User: A loop tryptophan lies in the binding site of this target, a metagenomic AraC-type arabinose-binding/dimerisation domain-containing protein.

Target sequence: MKPFRSFARFQIRWKEALGRPECPYLYRWTFLFFGYSIRLHHWLKSDDRRCFHDHSSSLISIILRGHYINVTPTGRHHVKAGSIWRAKAESRHYLDIPKGGAWTLLFFGRPYRKWCFWVDGHRRMRPLKYFHKYGIIQDENYQ

Starting minibinder: MDFVEEYERATSPAARTRVARGMLREARSTGRLTPEQARRFERALSSLAESDDDEGENYALEIFKILESA

This is the structural model for those sequences.
Amino acid sequence: MKPFRSFARFQIRWKEALGRPECPYLYRWTFLFFGYSIRLHHWLKSDDRRCFHDHSSSLISIILRGHYINVTPTGRHHVKAGSIWRAKAESRHYLDIPKGGAWTLLFFGRPYRKWCFWVDGHRRMRPLKYFHKYGIIQDENYQ
Amino acid sequence: MDFVEEYERATSPAARTRVARGMLREARSTGRLTPEQARRFERALSSLAESDDDEGENYALEIFKILESA
Repeated sequence: MKPFRSFARFQIRWKEALGRPECPYLYRWTFLFFGYSIRLHHWLKSDDRRCFHDHSSSLISIILRGHYINVTPTGRHHVKAGSIWRAKAESRHYLDIPKGGAWTLLFFGRPYRKWCFWVDGHRRMRPLKYFHKYGIIQDENYQ
Repeated sequence: MDFVEEYERATSPAARTRVARGMLREARSTGRLTPEQARRFERALSSLAESDDDEGENYALEIFKILESA
């Protein structure tokens, strides 16, 4: 963990679109407080499914509506409305989101590390380097 | 205002995040950036890749996705 960092006391981020401009893969609402965050996600499309990724903090995810598959090195785990799961920051996964999408409520701890993709038995690769090297996958590529 | 210059001059993670969020909103509203803006922004990302500011870098990633779409 890095030495002490300055965190915003309170911030609200209203409905941010993530992903390509013509086809966002999620919409996100964020409430930040002292580095922690509560986020509402409307998942429309899967994560990049070529490699697992990890996280900058631990998290708890509550599925509010819909369903998806949480894919980890140990298997594929179907989760649906009412499910709760949690992960350490170091856990590796990606979400496989079916047509119809899903809504989730997420609780994140304070960021204490940089998140990365895990490629080819190599250790971690930063997302910008990853997408420079391998390109950005369009929605239709996950079929 | 030159968003890339403002991003480069930011002195805190919060300031960088705020500028990156502004850039993301602008990029999404217009749907494209100029090749010169793209080149300058990639240099700014590289110069700040060593930053421990995951929030700013995550927004920079989203902007990069828009640049690759243009």

How do they fit together?

Model: The target's W115 hydrogen-bonds to N58 in the binder's fourth helix. That helix also lays L61 and F64 against a target helix bearing P127, L128, F131 and H132, while its acidic residues pair with the target's R13, K114 and R126. From the binder's second helix, R21 and R28 reach the target's R13 to R20 stretch.

All structures and effects here are computed, not measured, with each effect drawn from comparing modelled interfaces. Each variant is judged against the template, the best design so far.

User: What does D52->W + A60->W do?

Model: The predicted effect is negative. Loop residue D52 only grazes the target's K114, and A60, in the fourth helix, its L128. The tryptophans may be too bulky, but the variant cannot be placed reliably.

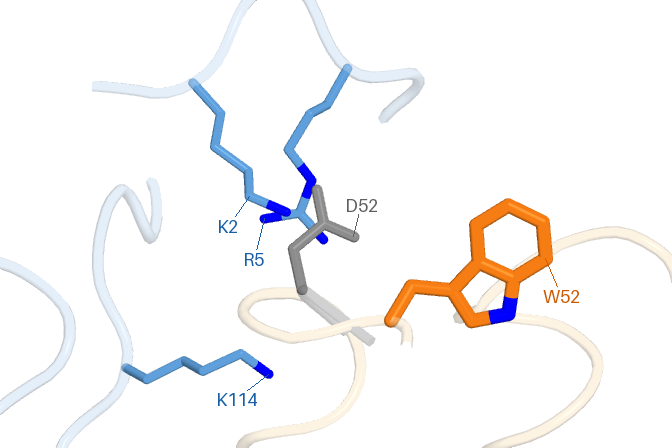
D52->W overlaid on the template's pose near target K2, R5 and K114, with the old side chain gray, the new orange and target residues blue. Only one of the repeated predictions is pictured each time, with dashes for its possible hydrogen bonds; only those that persist from model to model count as bonds in the text.

User: And E55->K + F64->A?

Model: This pair has a negative predicted effect, with no dependable pose. Lysine puts a positive charge where E55 pairs with the target's R13, and alanine removes the ring lying against L128, F131, H132 and I136. Either could be responsible.

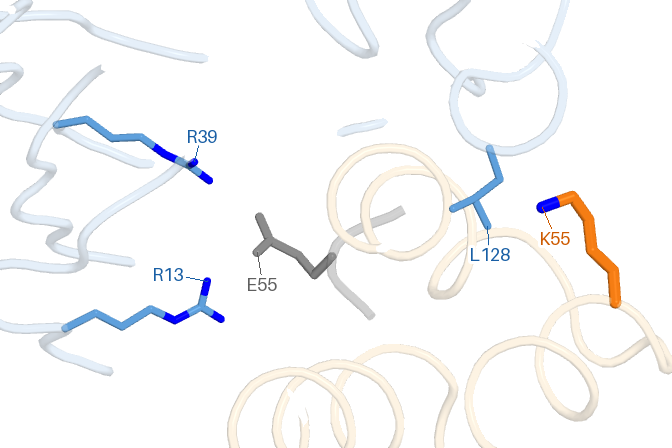
E55->K overlaid on the template's pose, with target R13, R39 and L128.

User: What about L45->I + K65->R?

Model: The predicted effect is negative. In the template, third-helix L45 skims the target's L128, and K65 rests against G19 and I136. Both substitutions are conservative, yet the pose becomes uncertain, for reasons the contacts leave open.

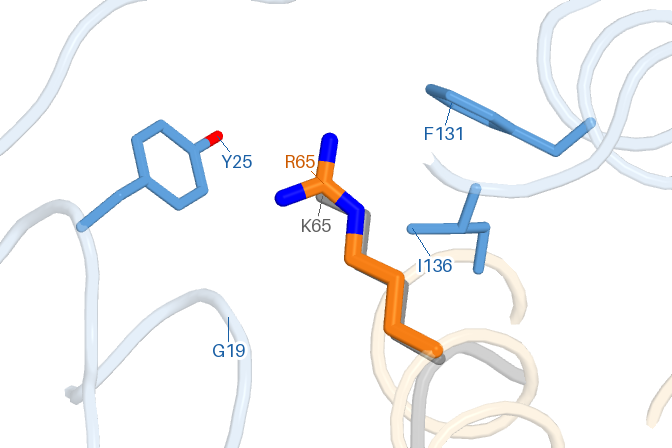
K65->R beside target G19, Y25, F131 and I136.

User: How does R28->E + F64->Q fare?

Model: Its predicted effect is strongly negative, and no trustworthy pose emerges. Glutamate cannot donate R28's hydrogen bonds to the target backbone at G19 and R20, and glutamine probably covers the patch around F131 less well than phenylalanine.

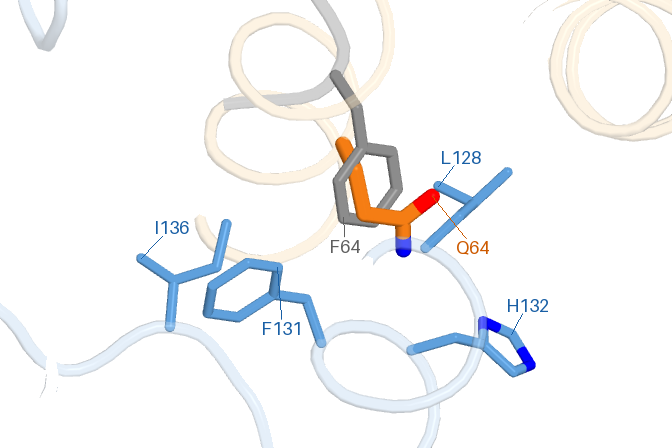
F64->Q with target L128, F131, H132 and I136.

User: What happens with A49->S + I66->V?

Model: The predicted effect is strongly positive, and this becomes the template. Loop position 49 makes no lasting target contact with either residue, and valine meets the target's P21 as isoleucine does. Elsewhere, the binder's E42 now leans on L128 and H132 and hydrogen-bonds to H132, while F64 leaves L128. A subtle reseating may explain the gain, but neither substitution can be credited alone.

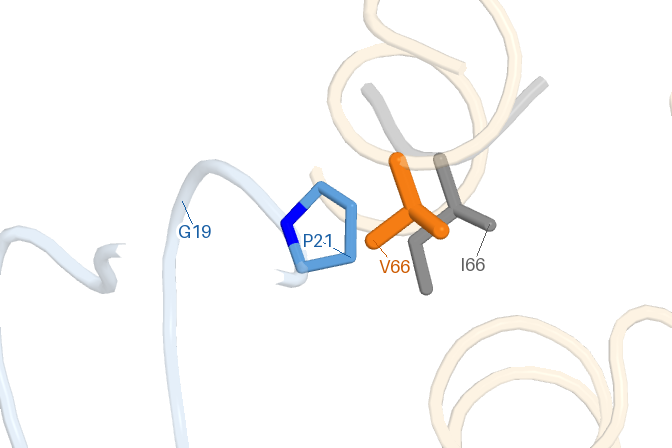
I66->V next to target G19 and P21.

User: And R28->K + E57->S?

Model: Here the predicted effect is negative. Lysine bonds to the target backbone at A17 instead of G19 and R20, and serine gives up E57's salt bridges to K114 and R126. The binder's E42 also loses its contacts, and a new bridge from E55 to the target's R39 apparently does not compensate.

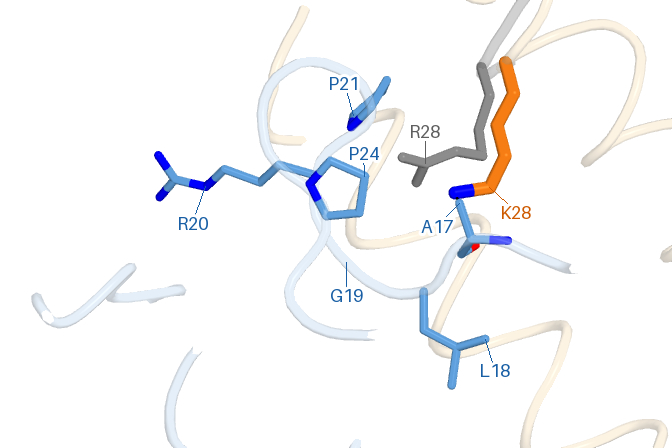
R28->K with target A17 through P21, and P24.

User: What about E55->D + V66->I?

Model: A large negative effect is predicted. Aspartate keeps the salt bridge to the target's R13, and isoleucine still touches P21. The binder's F64 returns to L128 and E42 no longer nestles against H132, suggesting that the earlier reseating is partly undone, though these small shifts hardly explain the size of the loss.

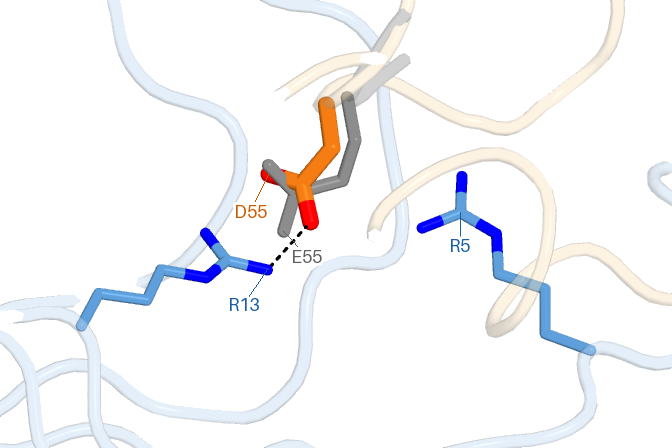
E55->D near target R5 and R13.

User: How about E42->G + F64->M?

Model: The predicted effect is negative. Glycine loses the hydrogen bond to the target's H132 and only brushes L128. Methionine keeps F131 and I136 but trades H132 for L128. Both positions thus release the histidine, a plausible cause.

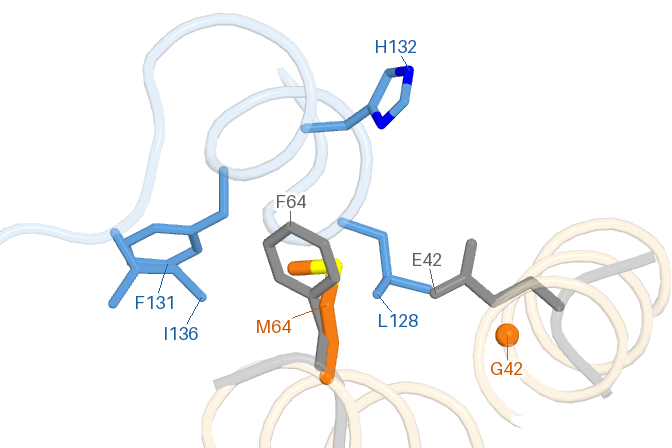
F64->M + E42->G with target L128, F131, H132 and I136.

User: What does L24->A + L61->K do?

Model: Its predicted effect is strongly negative, leaving no credible pose. Second-helix L24 has only a glancing contact with the target's A17, but L61 sits among W115, P127, L128 and F131. Burying a charge in that nonpolar pocket is the likelier problem.

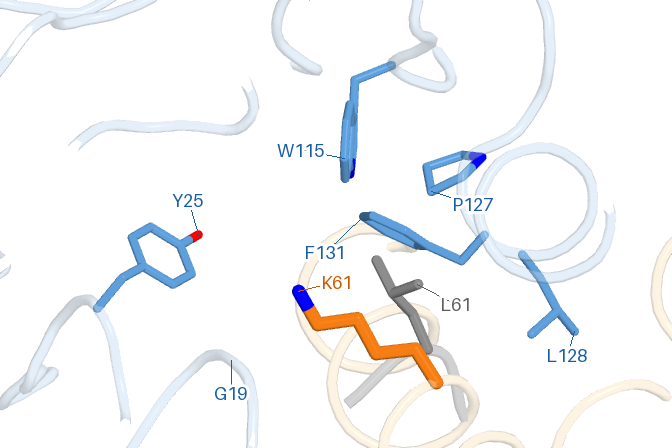
L61->K with target G19, Y25, W115, P127, L128 and F131.

User: And E55->K + L61->D?

Model: Again the predicted effect is strongly negative and the pose unresolved. Aspartate would be costly to strip of water in L61's pocket, and lysine may repel the target's R13, the salt-bridge partner of E55.

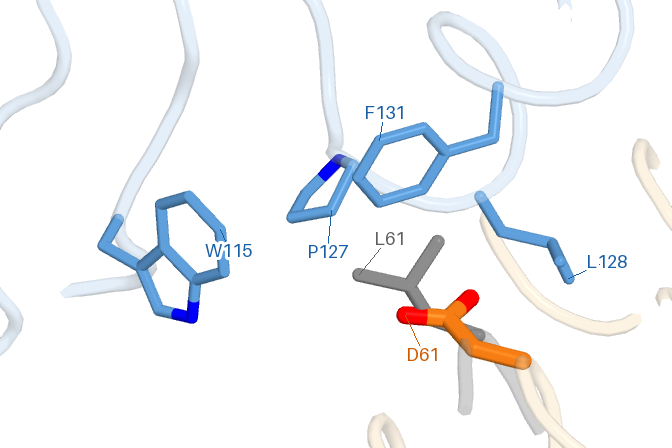
L61->D among target W115, P127, L128 and F131.

User: What about E42->K + E57->K?

Model: The prediction is a large negative effect, without a reliable placement. In the template, E42 bonds to the target's H132, and E57 pairs with K114 and R126. Reversing both charges probably replaces attraction with repulsion along this basic surface.

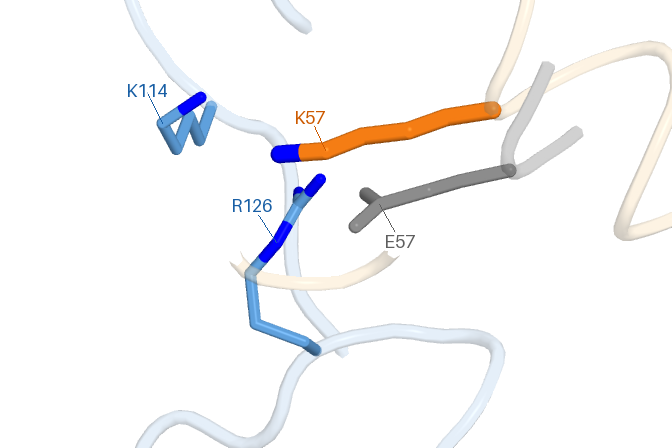
E57->K near target K114 and R126.

User: How does R28->T + F64->H compare?

Model: The predicted effect is neutral, so the template stays. Threonine drops R28's backbone bonds and just reaches the target's P21, while histidine keeps H132 but loses F131 and I136. The contacts do not explain this tolerance, which suggests that neither original residue is indispensable.

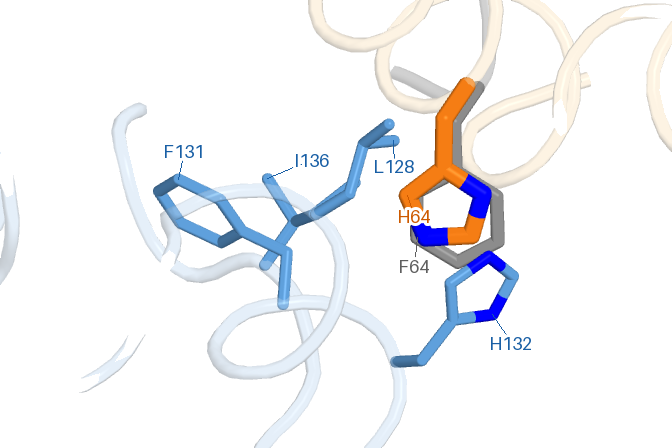
F64->H with target L128, F131, H132 and I136.

User: And L61->V + E68->Q?

Model: A positive effect is predicted, making this the new template. Valine leaves the target's W115 but keeps P127, L128 and F131, and glutamine lies against I136 as glutamate does. The binder's E57 and A60 now meet L128, although E57 loses its bridge to K114. The smaller valine may let the helix settle closer, but its share cannot be separated from glutamine's.

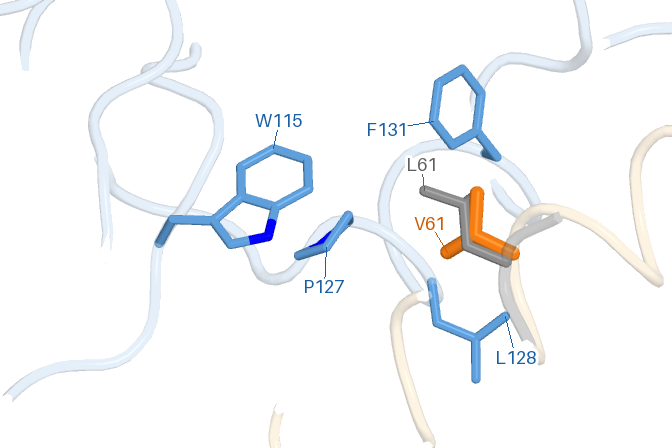
L61->V among target W115, P127, L128 and F131.

User: What happens with A60->R + K65->I?

Model: The predicted effect is strongly negative. Arginine loses alanine's contact with the target's L128, and isoleucine keeps F131 and I136 but not G19. The binder shifts, taking its R21 away from R13 and E16. A long, charged side chain may not fit at position 60.

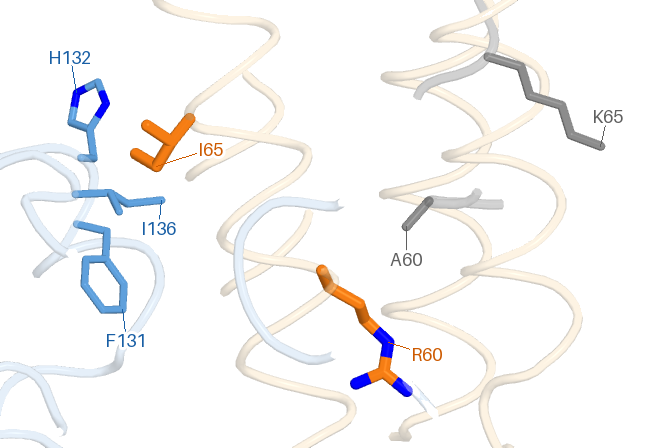
K65->I + A60->R with target F131, H132 and I136, the old binder overlaid on the new pose.

User: What about R21->Q + F64->Y?

Model: This gives a negative predicted effect. Glutamine forfeits the salt bridge to the target's E16, although it also removes a positive charge beside R13. Tyrosine keeps phenylalanine's neighbours, so the lost bridge is the more visible cost, though the added hydroxyl may contribute.

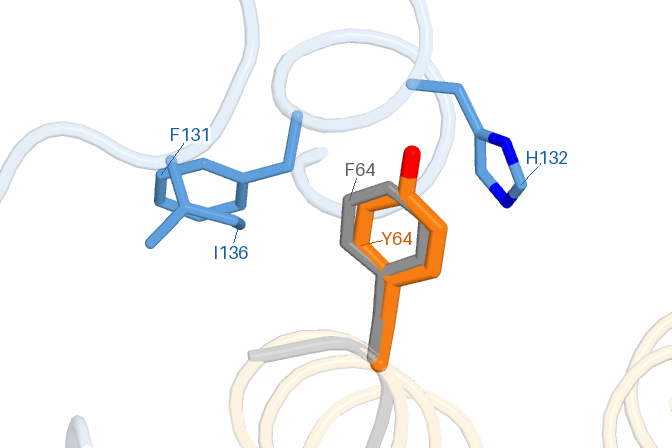
F64->Y with target F131, H132 and I136.

User: And D54->S + K65->L?

Model: The predicted effect is negative. Serine loses D54's salt bridge to the target's R126, and leucine holds I136 but lets go of G19 and F131. Lysine's long, unbranched chain may span this gap better.

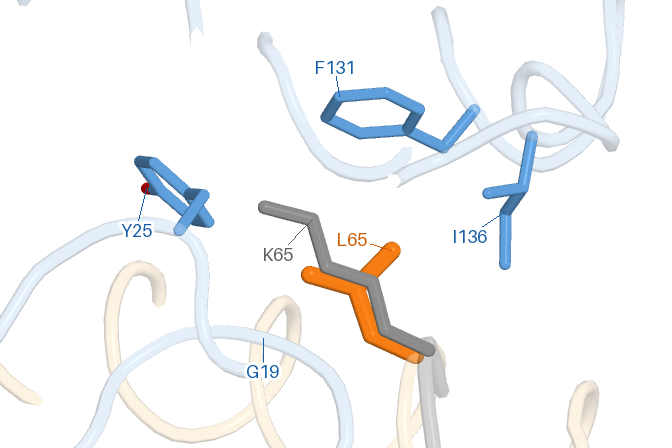
K65->L beside target G19, Y25, F131 and I136.

User: How does T17->I + R28->Q fare?

Model: Essentially no change is predicted, and the template stands. Second-helix position 17 stays marginal to the target's Q11 and R13. Glutamine bonds to the backbone at A17 and G19, apparently standing in for arginine. The binder's E62 moves its hydrogen bond from G19 to Y25.

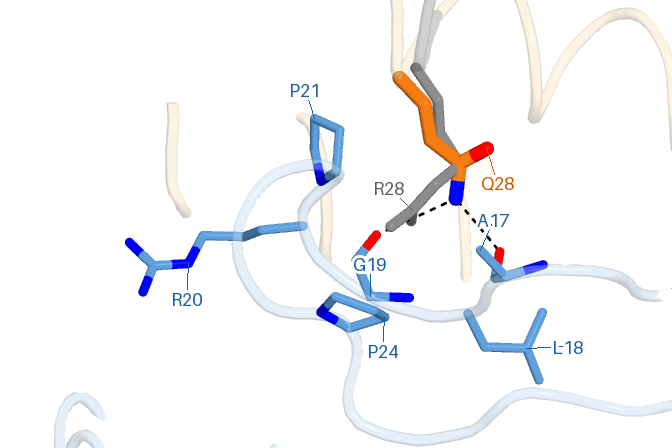
R28->Q with target A17 through P21, and P24.

User: What does E57->D + F64->Y do?

Model: Its predicted effect is negative. Aspartate keeps the target's R126 and gains K114, but loses L128, which tyrosine picks up. The binder's A60 also leaves L128, and E42 loosens against H132. Close packing here may matter more than an added salt bridge.

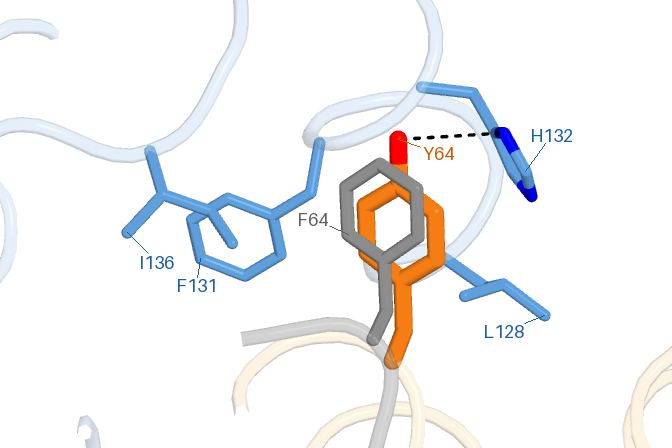
F64->Y with target L128, F131, H132 and I136.

User: Which design is best overall?

Model: The one carrying A49->S + L61->V + I66->V + E68->Q. Its predicted effect relative to the start is strongly positive, and its interface is modelled with confidence.

Final sequence: MDFVEEYERATSPAARTRVARGMLREARSTGRLTPEQARRFERALSSLSESDDDEGENYAVEIFKVLQSA

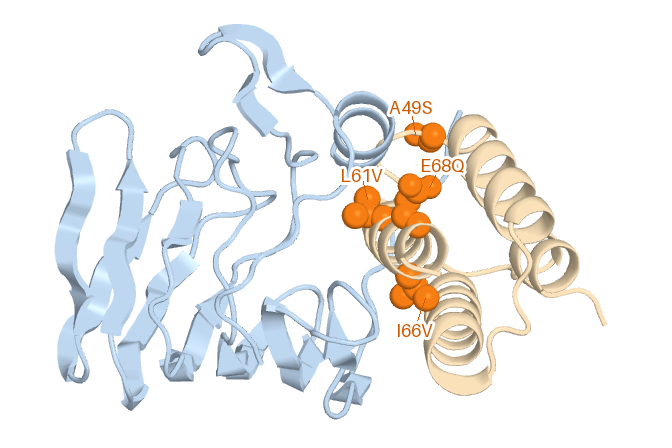
The final complex, target pale blue and binder pale orange, with side chains that differ from the start as orange spheres.

User: What does this target want from a binder?

Model: The predictions favor a helix fitted closely against the target's P127, L128, F131, H132 and I136. On the binder, that means a small A60, a compact nonpolar residue such as valine at 61, and phenylalanine at 64, although histidine is tolerated there alongside R28->T. K65 spans G19, F131 and I136, and V66 meets P21.

Around this core they favor acidic side chains: E42 for the target's H132, D54 and E57 for R126, and E55 for R13. The binder's R21 pairs with E16 and N58 bonds to W115, while position 28 can accept threonine or glutamine.

Since the substitutions all come in pairs, individual preferences are inferences. The predictions argue against charge at 61, bulk at 60, tyrosine at 64, and reversing, removing or shortening the acidic side chains.